User: The target is a bacterial T9SS C-terminal target domain-containing protein, possibly just one domain of it, and the binder is a nanobody.

Target: MLSVKPISENIPNEFQLYQNYPNPFNPSTEIKFSIPNDVHVNIRIYNLTGEEVLTLLDEDKTTGYYSIIFEGSNFASGVYFYKLEAGSFSDVKKMVLIK

Starting nanobody: QVQLQESGGGLVQAGGSLRLSCAASGNFSSLYLTGWYRQAPGKERELVASITIFGSTNYADSVKGRFTISRDNAKNTVYLQMNSLKPEDTAVYYCAAEEYRGGVRPFGYVMNADYWGQGTQVTVSS

The predicted pose of the binder on its target:
């Protein structure tokens, strides 16, 4: 019952971490990424001092375009970073929580 | 439970405009993704436009630049503004919605809709 067909026939050709939307955000935002082949995916959230404050995602994913919501209600306003690790691919983006 | 009620369909000349409305009854705030699908006779139902609770939108290539989806939380309503209508836009238009389930989800896919409206006919004459 949870099978979803693509809106388009485009299958991702590359790993990609997208800029979150909205940004700045209050208190929630959507983080999107793409996976061109089956891989274990990890998304971690860091504060401005580089401390990990949350593991948002840590699971195997098949090829596709994905999104996940970061709920910032329990976090202080400020700058945060989210890092995607997927196989040998790694990327980091900045997001701004303004309550 | 959520019920979806479409309105705003009808007959319009090519080049004209219509605005479809999809009013939700029940727990509107539980809907992550709301959208419009259409089905012409003999064709598969296809996504026209969708909008997330954050206002992020997605459109079929055939309607980009002509259609605009929007969301009014105060009225529990999603709209599809349809401009520069063509005979090819003739179809039954269905409102559909997917509840938020948490966790990671695909984007850009046809939603796994939890709710469907009954449909409203749009007919564009040449």
């Amino acid at each position: 019952m949870l099978s979803v067909k693509p809106i388009s026939e485009n299958i991702p050709n590359e790993f990609q971490l997208y800029q979150n939307y909205p940004n700045p955000f209050n208190p929630s935002t959507e983080i999107k990424f793409s996976i061109p082949n089956d891989v274990h995916v990890n998304i971690r959230i860091y504060n401005l001092t580089g401390e990990e404050v949350l593991t948002l995602l840590d699971e195997d994913k098949t090829t596709g375009y994905y999104s996940i919501i970061f709920e910032g209600s329990n976090f202080a306003s400020g700058v945060y970073f989210y890092k995607l690790e997927a196989g040998s691919f790694s990327d980091v983006k900045k997001m701004v929580l303004i309550k | 439970q959520v019920q979806l009620q479409e309105s705003g369909g009808g007959l319009v000349q090519a080049g004209g405009s219509l605005r479809l409305s999809c009013a939700a009854s029940g727990n509107f705030s539980s809907l992550y993704l709301t959208g419009w699908y259409r089905q012409a006779p003999g064709k598969e139902r296809e996504l026209v436009a969708s909008i997330t609770i954050f206002g992020s939108t997605n459109y079929a290539d055939s309607v980009k630049g002509r259609f605009t989806i929007s969301r009014d939380n105060a009225k529990n309503t999603v709209y599809l503004q349809m401009n520069s209508l063509k005979p090819e836009d003739t179809a039954v238009y269905y409102c559909a919605a997917e509840e938020y389930r948490g966790g990671v989800r695909p984007f850009g896919y046809v939603m796994n809709a939890d709710y469907w409206g009954q449909g409203t006919q749009v007919t564009v004459s040449s």

Which site is involved?

Advisor: It spans target strand residues including Y18, S28 to F33, L57, K61 and Y65 to I69, plus loops around V4 and Y21. Numbering is sequential along each chain, without an antibody scheme. All structures and outcomes here are computed, with nothing measured in a lab.

User: The starting nanobody is the incumbent, the best design so far. What does G103Y in its CDR3 do?

Advisor: The start has no reliable pose, so G103 has no assignable contacts. Predicted binding is reduced. The mutant also lacks a pose, leaving the cause unclear.

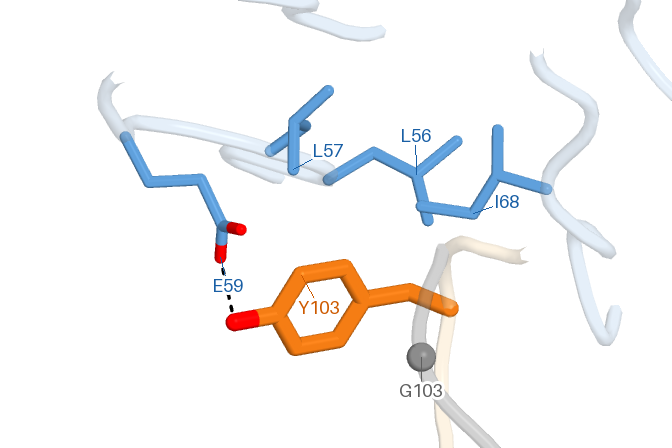
G103Y near target L57, E59 and I68, with old side chains gray, new ones orange and target residues blue. Throughout, dashed lines are the polar contacts of just the one model drawn; the text counts only contacts that most of the models share.

User: And V110K, in the same loop?

Advisor: V110 has no known partners either. Predicted binding is essentially unchanged, the placement remains uncertain, and the start stays.

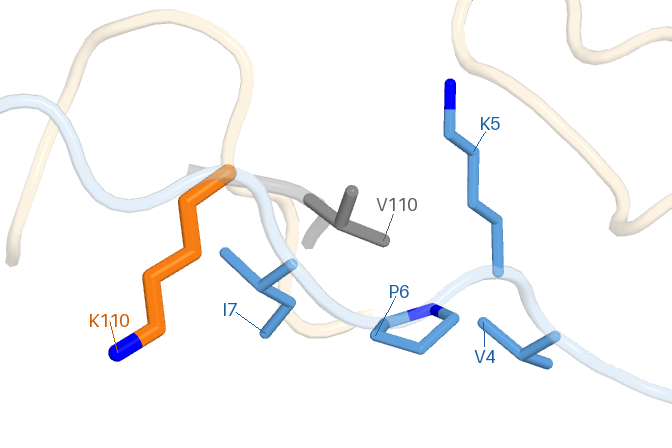
V110K near target V4, K5, P6 and I7.

User: What about V104T?

Advisor: This CDR3 valine likewise has no defined contacts. The mutant is predicted to bind better and becomes the incumbent. A pose emerges, with T104 against target F33, L57, K61, Y66 and I68, hydrogen bonding to K61. Threonine probably suits this spot by keeping valine's compact, branched shape while offering the lysine a hydroxyl.

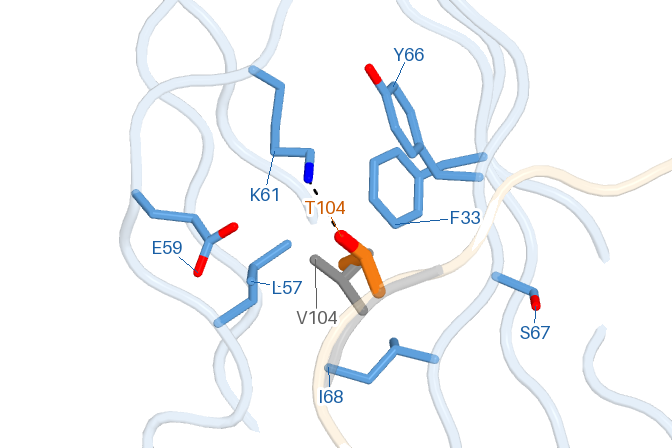
V104T among target F33, L57, K61, Y66 and I68.

User: Suppose F54Y, G103L, T104F and V110E come together.

Advisor: F54, in CDR2, lies against target Y21, P22, S28 to E30 and I69. G103 grazes S67 and I68, T104 bonds to K61, and V110 brushes P6. Predicted binding is reduced, and the pose becomes uncertain. Losing the threonine hydroxyl may contribute, but no mutation is isolated.

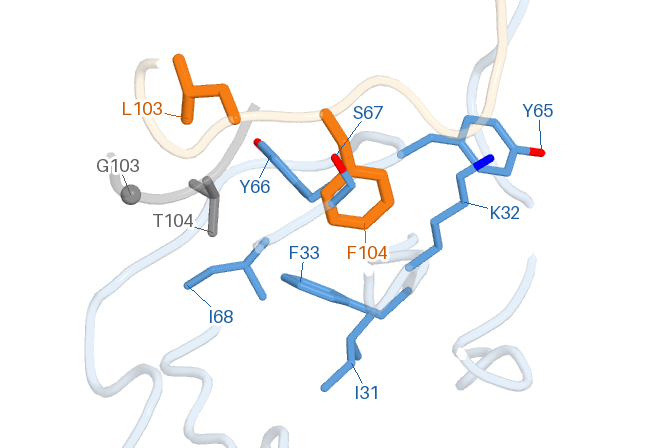
T104F and G103L, overlaid on the earlier pose, near target F33, Y66, S67 and I68.

User: G108T alone?

Advisor: G108, in CDR3, has no stable target contact. The mutant is predicted to bind worse. Threonine just reaches target I7, while binder F107 loses target Y18. The loop may need glycine's flexibility here.

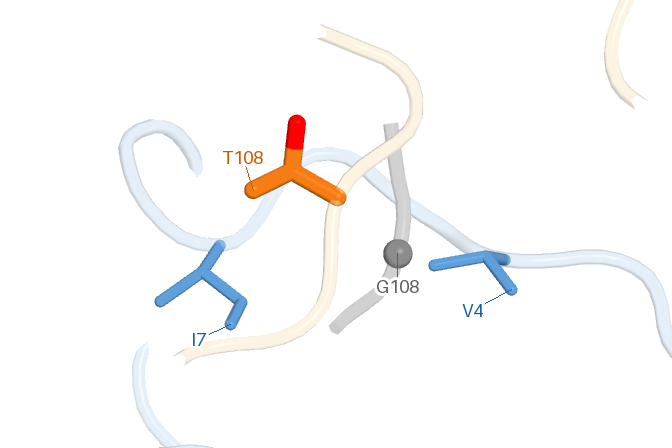
G108T near target V4 and I7.

User: How about S56E, T57S, F107W and Y109W?

Advisor: In CDR2, S56 skims target Y21 and T57 has no steady partner. In CDR3, F107 rests on target Y18, K32 and Y65 to S67, pairing backbones with Y65, while Y109 makes no lasting contact.

Predicted binding is improved, and all four carry forward. E56 packs against target Y21 and forms a salt bridge with K32, despite the nearby like charge of E30. W107 keeps phenylalanine's contacts and adds a hydrogen bond to the Y66 backbone. S57 and W109 stay disengaged. The new polar contacts plausibly help, though credit cannot be divided.

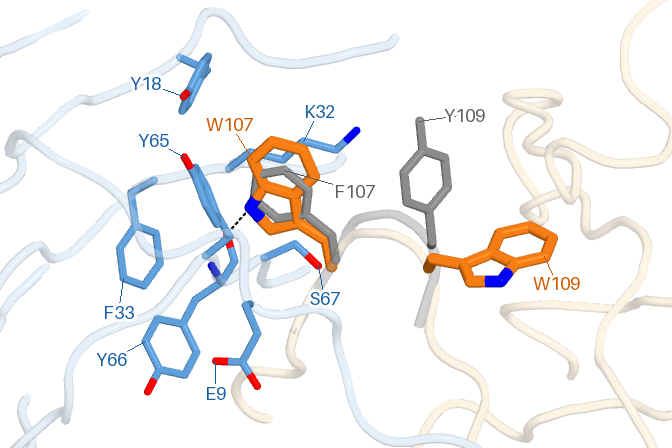
F107W and Y109W near target Y18, K32 and Y65 to S67.

User: What happens with Y32N, F54K, T104E and M111G?

Advisor: Binder Y32, in CDR1, hydrogen bonds to target E30 and touches I69. F54 covers the patch around Y21, T104 bonds to K61, and M111 has no steady contact. Predicted binding falls sharply, with no credible pose. Removing two rings and charging a largely hydrophobic contact could each hurt.

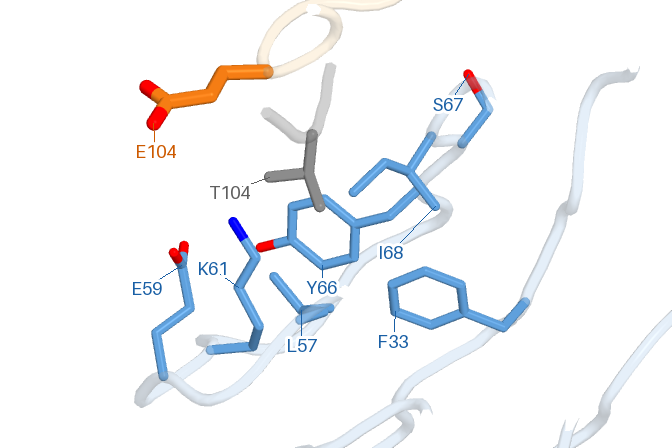
T104E, overlaid on the earlier pose, among target F33, L57, E59, K61 and I68.

User: And Y100V, G103D, R105K and V110I, all in CDR3?

Advisor: Y100 leans on target I69, G103 grazes S67 and I68, R105 pairs backbones with S67, and V110 is now free of steady contact. This mutant is predicted to bind much worse. No dependable pose remains to show which mutation matters.

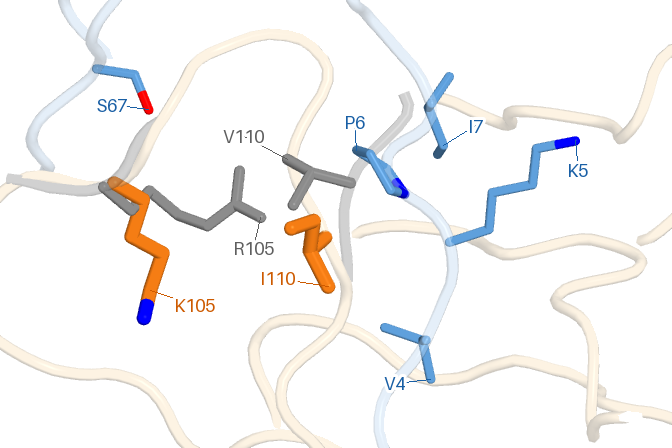
R105K and V110I with target V4 to I7 and S67.

User: What does R105A do by itself?

Advisor: R105's contact is that backbone hydrogen bond with target S67. Predicted binding is greatly reduced, and the pose is lost. Alanine could make the same bond, so the contacts don't explain this. Arginine may support the loop's shape or charge balance.

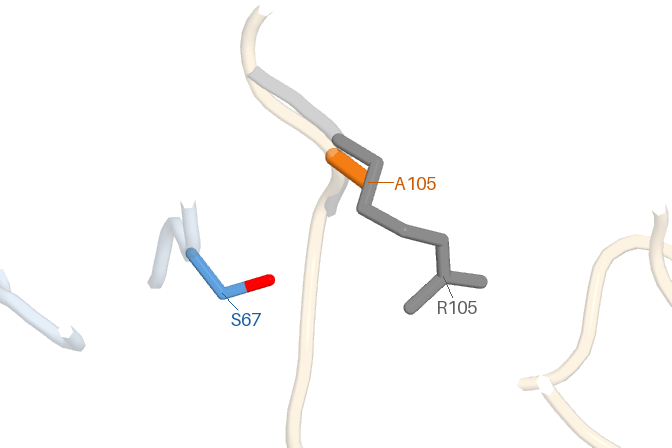
R105A beside target S67.

User: Consider F54P, T104L, R105Y and W107F.

Advisor: These replace the ring on target Y21 and P22, the hydroxyl at K61, and the residues pairing with S67 and Y65. Predicted binding drops steeply, without a trustworthy pose. Disturbing several anchors at once is probably too much.

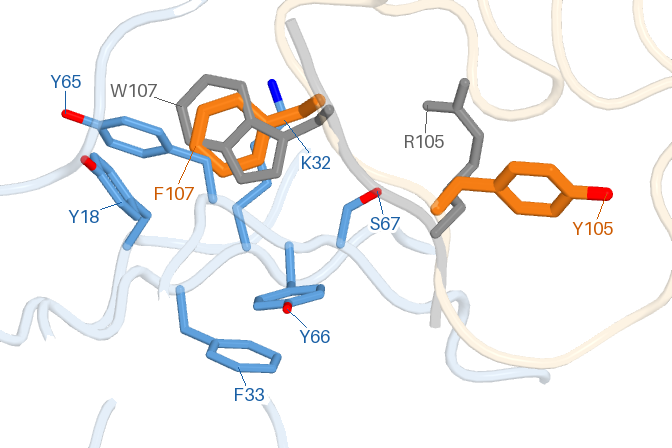
W107F and R105Y near target Y18, K32 and Y65 to S67.

User: What about F54Y, E56D, G103D and W107Y?

Advisor: F54 and E56 share target Y21, E56 bridges to K32, G103 borders I68, and W107 lies along Y65 to S67. The mutant is predicted to bind far worse and has no clear pose. Three of the swaps are conservative, making G103D a suspect, but it isn't isolated.

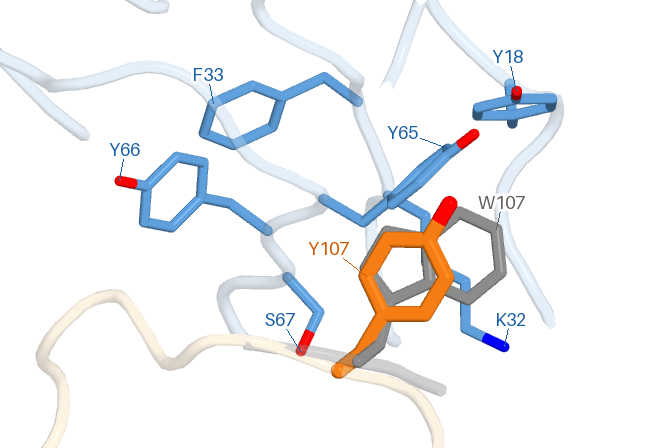
W107Y near target Y18, K32, Y65 and Y66.

User: T104P alone?

Advisor: T104 nestles against target F33, L57, Y66 and I68 and bonds to K61. Predicted binding is reduced. Proline touches L57, E59, K61 and Y66, but loses F33, I68 and the hydrogen bond. That suggests both threonine's fit and its hydroxyl matter.

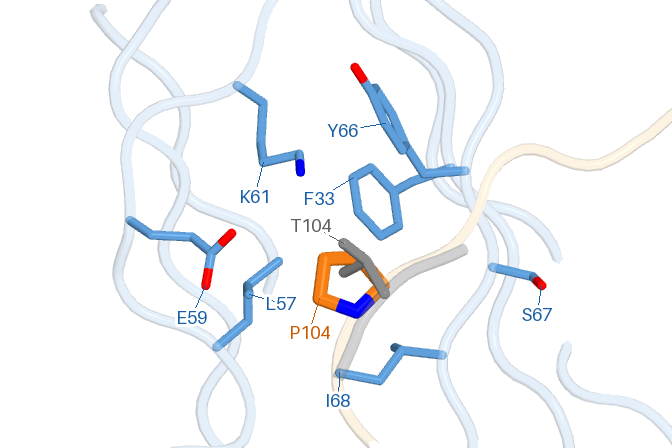
T104P among target F33, L57, E59, K61, Y66 and I68.

User: And G103S?

Advisor: G103 only brushes target S67 and I68. The serine mutant is predicted to bind worse. Its contacts are the same and offer no explanation. Since tyrosine also fares poorly here, the loop may need a backbone shape that glycine adopts most easily.

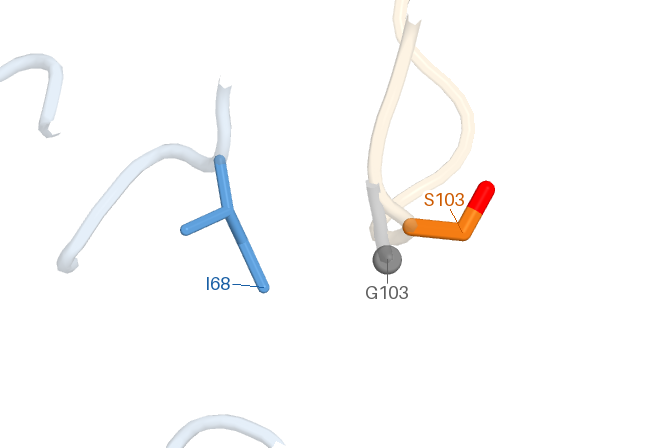
G103S beside target I68.

User: How does W107I fare?

Advisor: W107 contacts target Y18, K32 and Y65 to S67, hydrogen bonding to the Y65 and Y66 backbones. Predicted binding is about the same, so tryptophan stays. Isoleucine gives up Y18 and the Y66 bond but keeps the rest, suggesting those are dispensable.

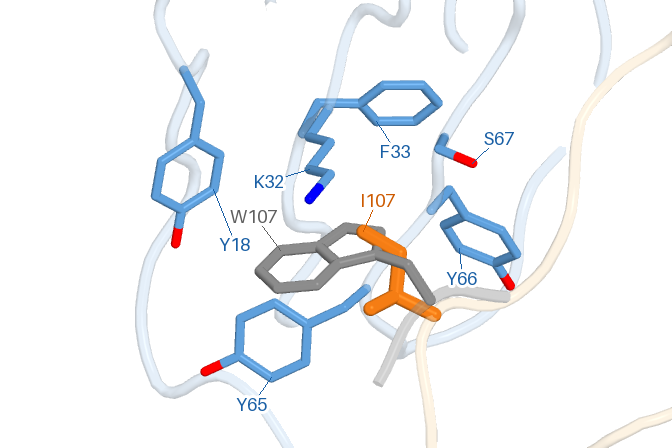
W107I near target Y18, K32 and Y65 to S67.

User: What about Y100K?

Advisor: Y100 rests on target I69. Predicted binding is greatly improved, and this mutant becomes the incumbent. K100 also packs against I69, so the contacts don't account for the gain. Its positive charge may complement nearby target E71, though no salt bridge is seen.

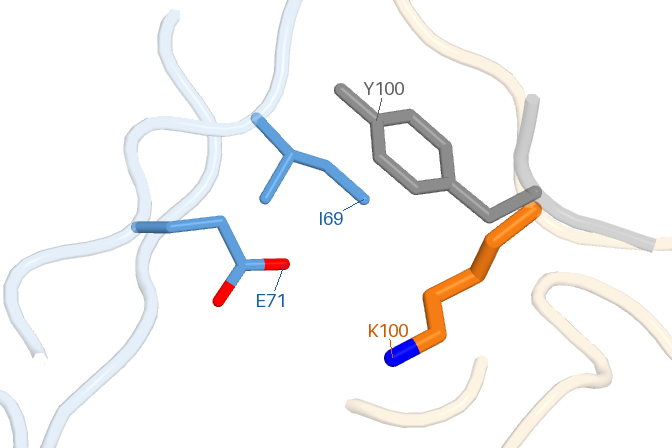
Y100K near target I69 and E71.

User: And W107M?

Advisor: W107 still spans target Y18, K32 and Y65 to S67. Predicted binding is effectively unchanged, and the incumbent stands. Like isoleucine, methionine loses Y18 and the Y66 bond while keeping the other packing and the Y65 pairing. A ring appears optional.

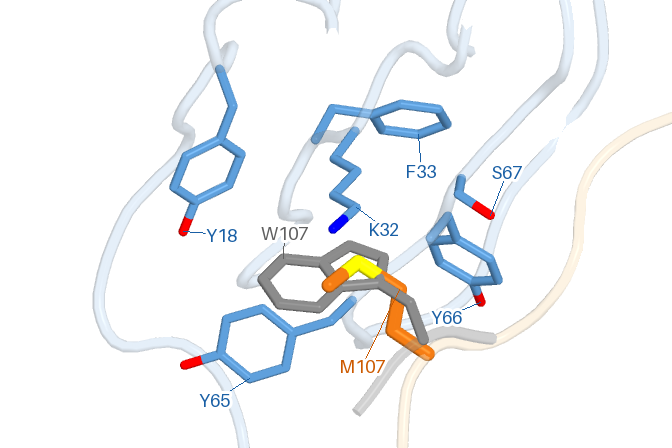
W107M near target Y18, K32 and Y65 to S67.

User: Take Y32I, T104S, M111S and A113L together.

Advisor: Binder Y32 bonds to target E30, and T104 occupies its pocket by K61. In CDR3, M111 now skims V4 to P6, and A113 brushes V4.

Predicted binding is much reduced. I32 loses target E30 and only grazes I69. S104 keeps the K61 bond but packs only against L57. S111 disengages, and L113 lightly touches M1 and V4. Binder R105 gains a salt bridge with target E30, which apparently cannot offset the combined losses.

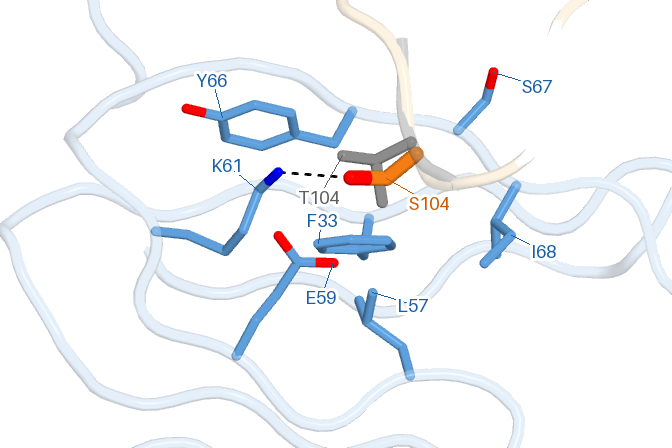
T104S among target F33, L57, K61, Y66 and I68.

User: What of Y32R, F54I, G103V and T104S?

Advisor: Binder Y32 and F54 both contact target E30, while G103 and T104 adjoin I68. The mutant is predicted to bind far worse, with no reliable placement. Lost aromatic packing and a stiffer CDR3 are possible causes that cannot be separated.

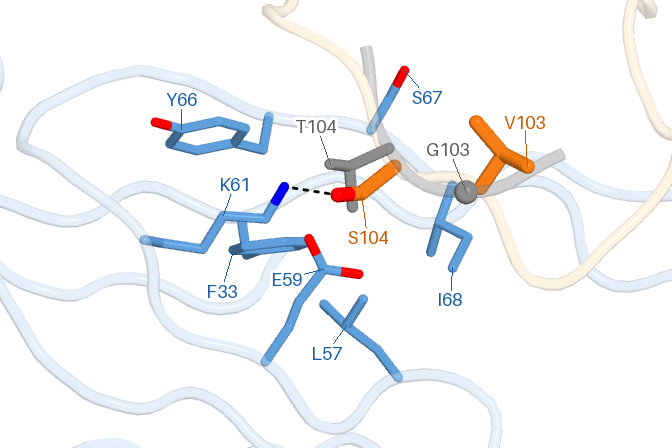
T104S and G103V near target F33, K61, S67 and I68.

User: And P106K, W107F, V110K and M111L in CDR3?

Advisor: P106 lightly touches target Y65 and Y66, with W107 along the same strand. V110 grazes P6, and M111 skims V4 to P6.

Predicted binding is reduced. K106 packs against target Y66 and bonds to the T63 backbone, F107 keeps the Y65 pairing, K110 grazes P6, and L111 disengages. The pose shifts, and binder T104 loses target Y66. Proline may have braced the loop, though its role isn't isolated.

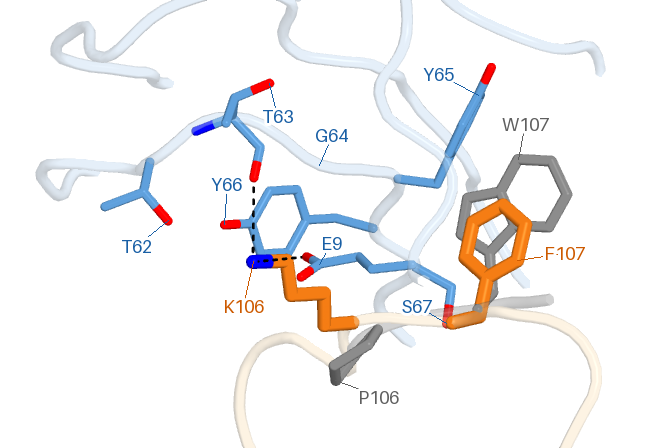
W107F and P106K near target T63, Y65, Y66 and S67.

User: Which design is best overall?

Advisor: The incumbent carrying S56E, T57S, Y100K, V104T, F107W and Y109W. It is predicted to bind far better than the start, with moderate confidence in its interface.

Final nanobody: QVQLQESGGGLVQAGGSLRLSCAASGNFSSLYLTGWYRQAPGKERELVASITIFGESNYADSVKGRFTISRDNAKNTVYLQMNSLKPEDTAVYYCAAEEKRGGTRPWGWVMNADYWGQGTQVTVSS

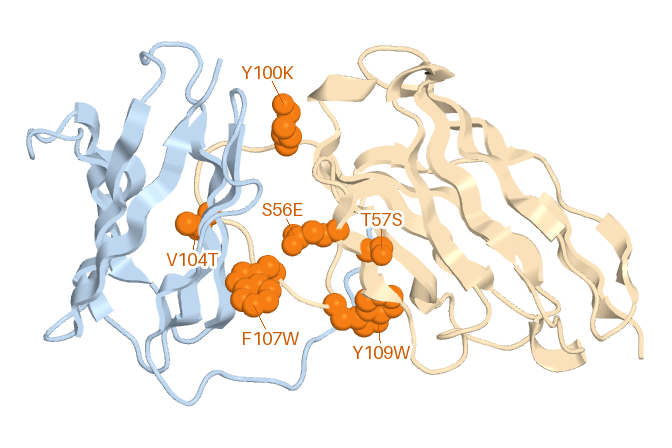
The final complex, target pale blue and binder pale orange, with side chains that differ from the start as orange spheres.

User: What does this target want from a binder?

Advisor: The predictions favor a CDR3 that pairs backbones with target Y65 and S67 through binder positions 107 and 105. Threonine at 104 suits the hydrophobic pocket and its K61, and lysine at 100 suits the spot over I69. Position 107 accepts tryptophan, isoleucine or methionine.

The favored design also sets binder F54 on target Y21 and P22, Y32 on E30, and E56 against K32, though none is tested alone. Binder Y37, N112 and W116 add packing around target V4 and K5.

The predictions argue against replacing the glycines at 103 and 108, trimming R105 to alanine, or giving up either the hydroxyl or the branched shape of T104.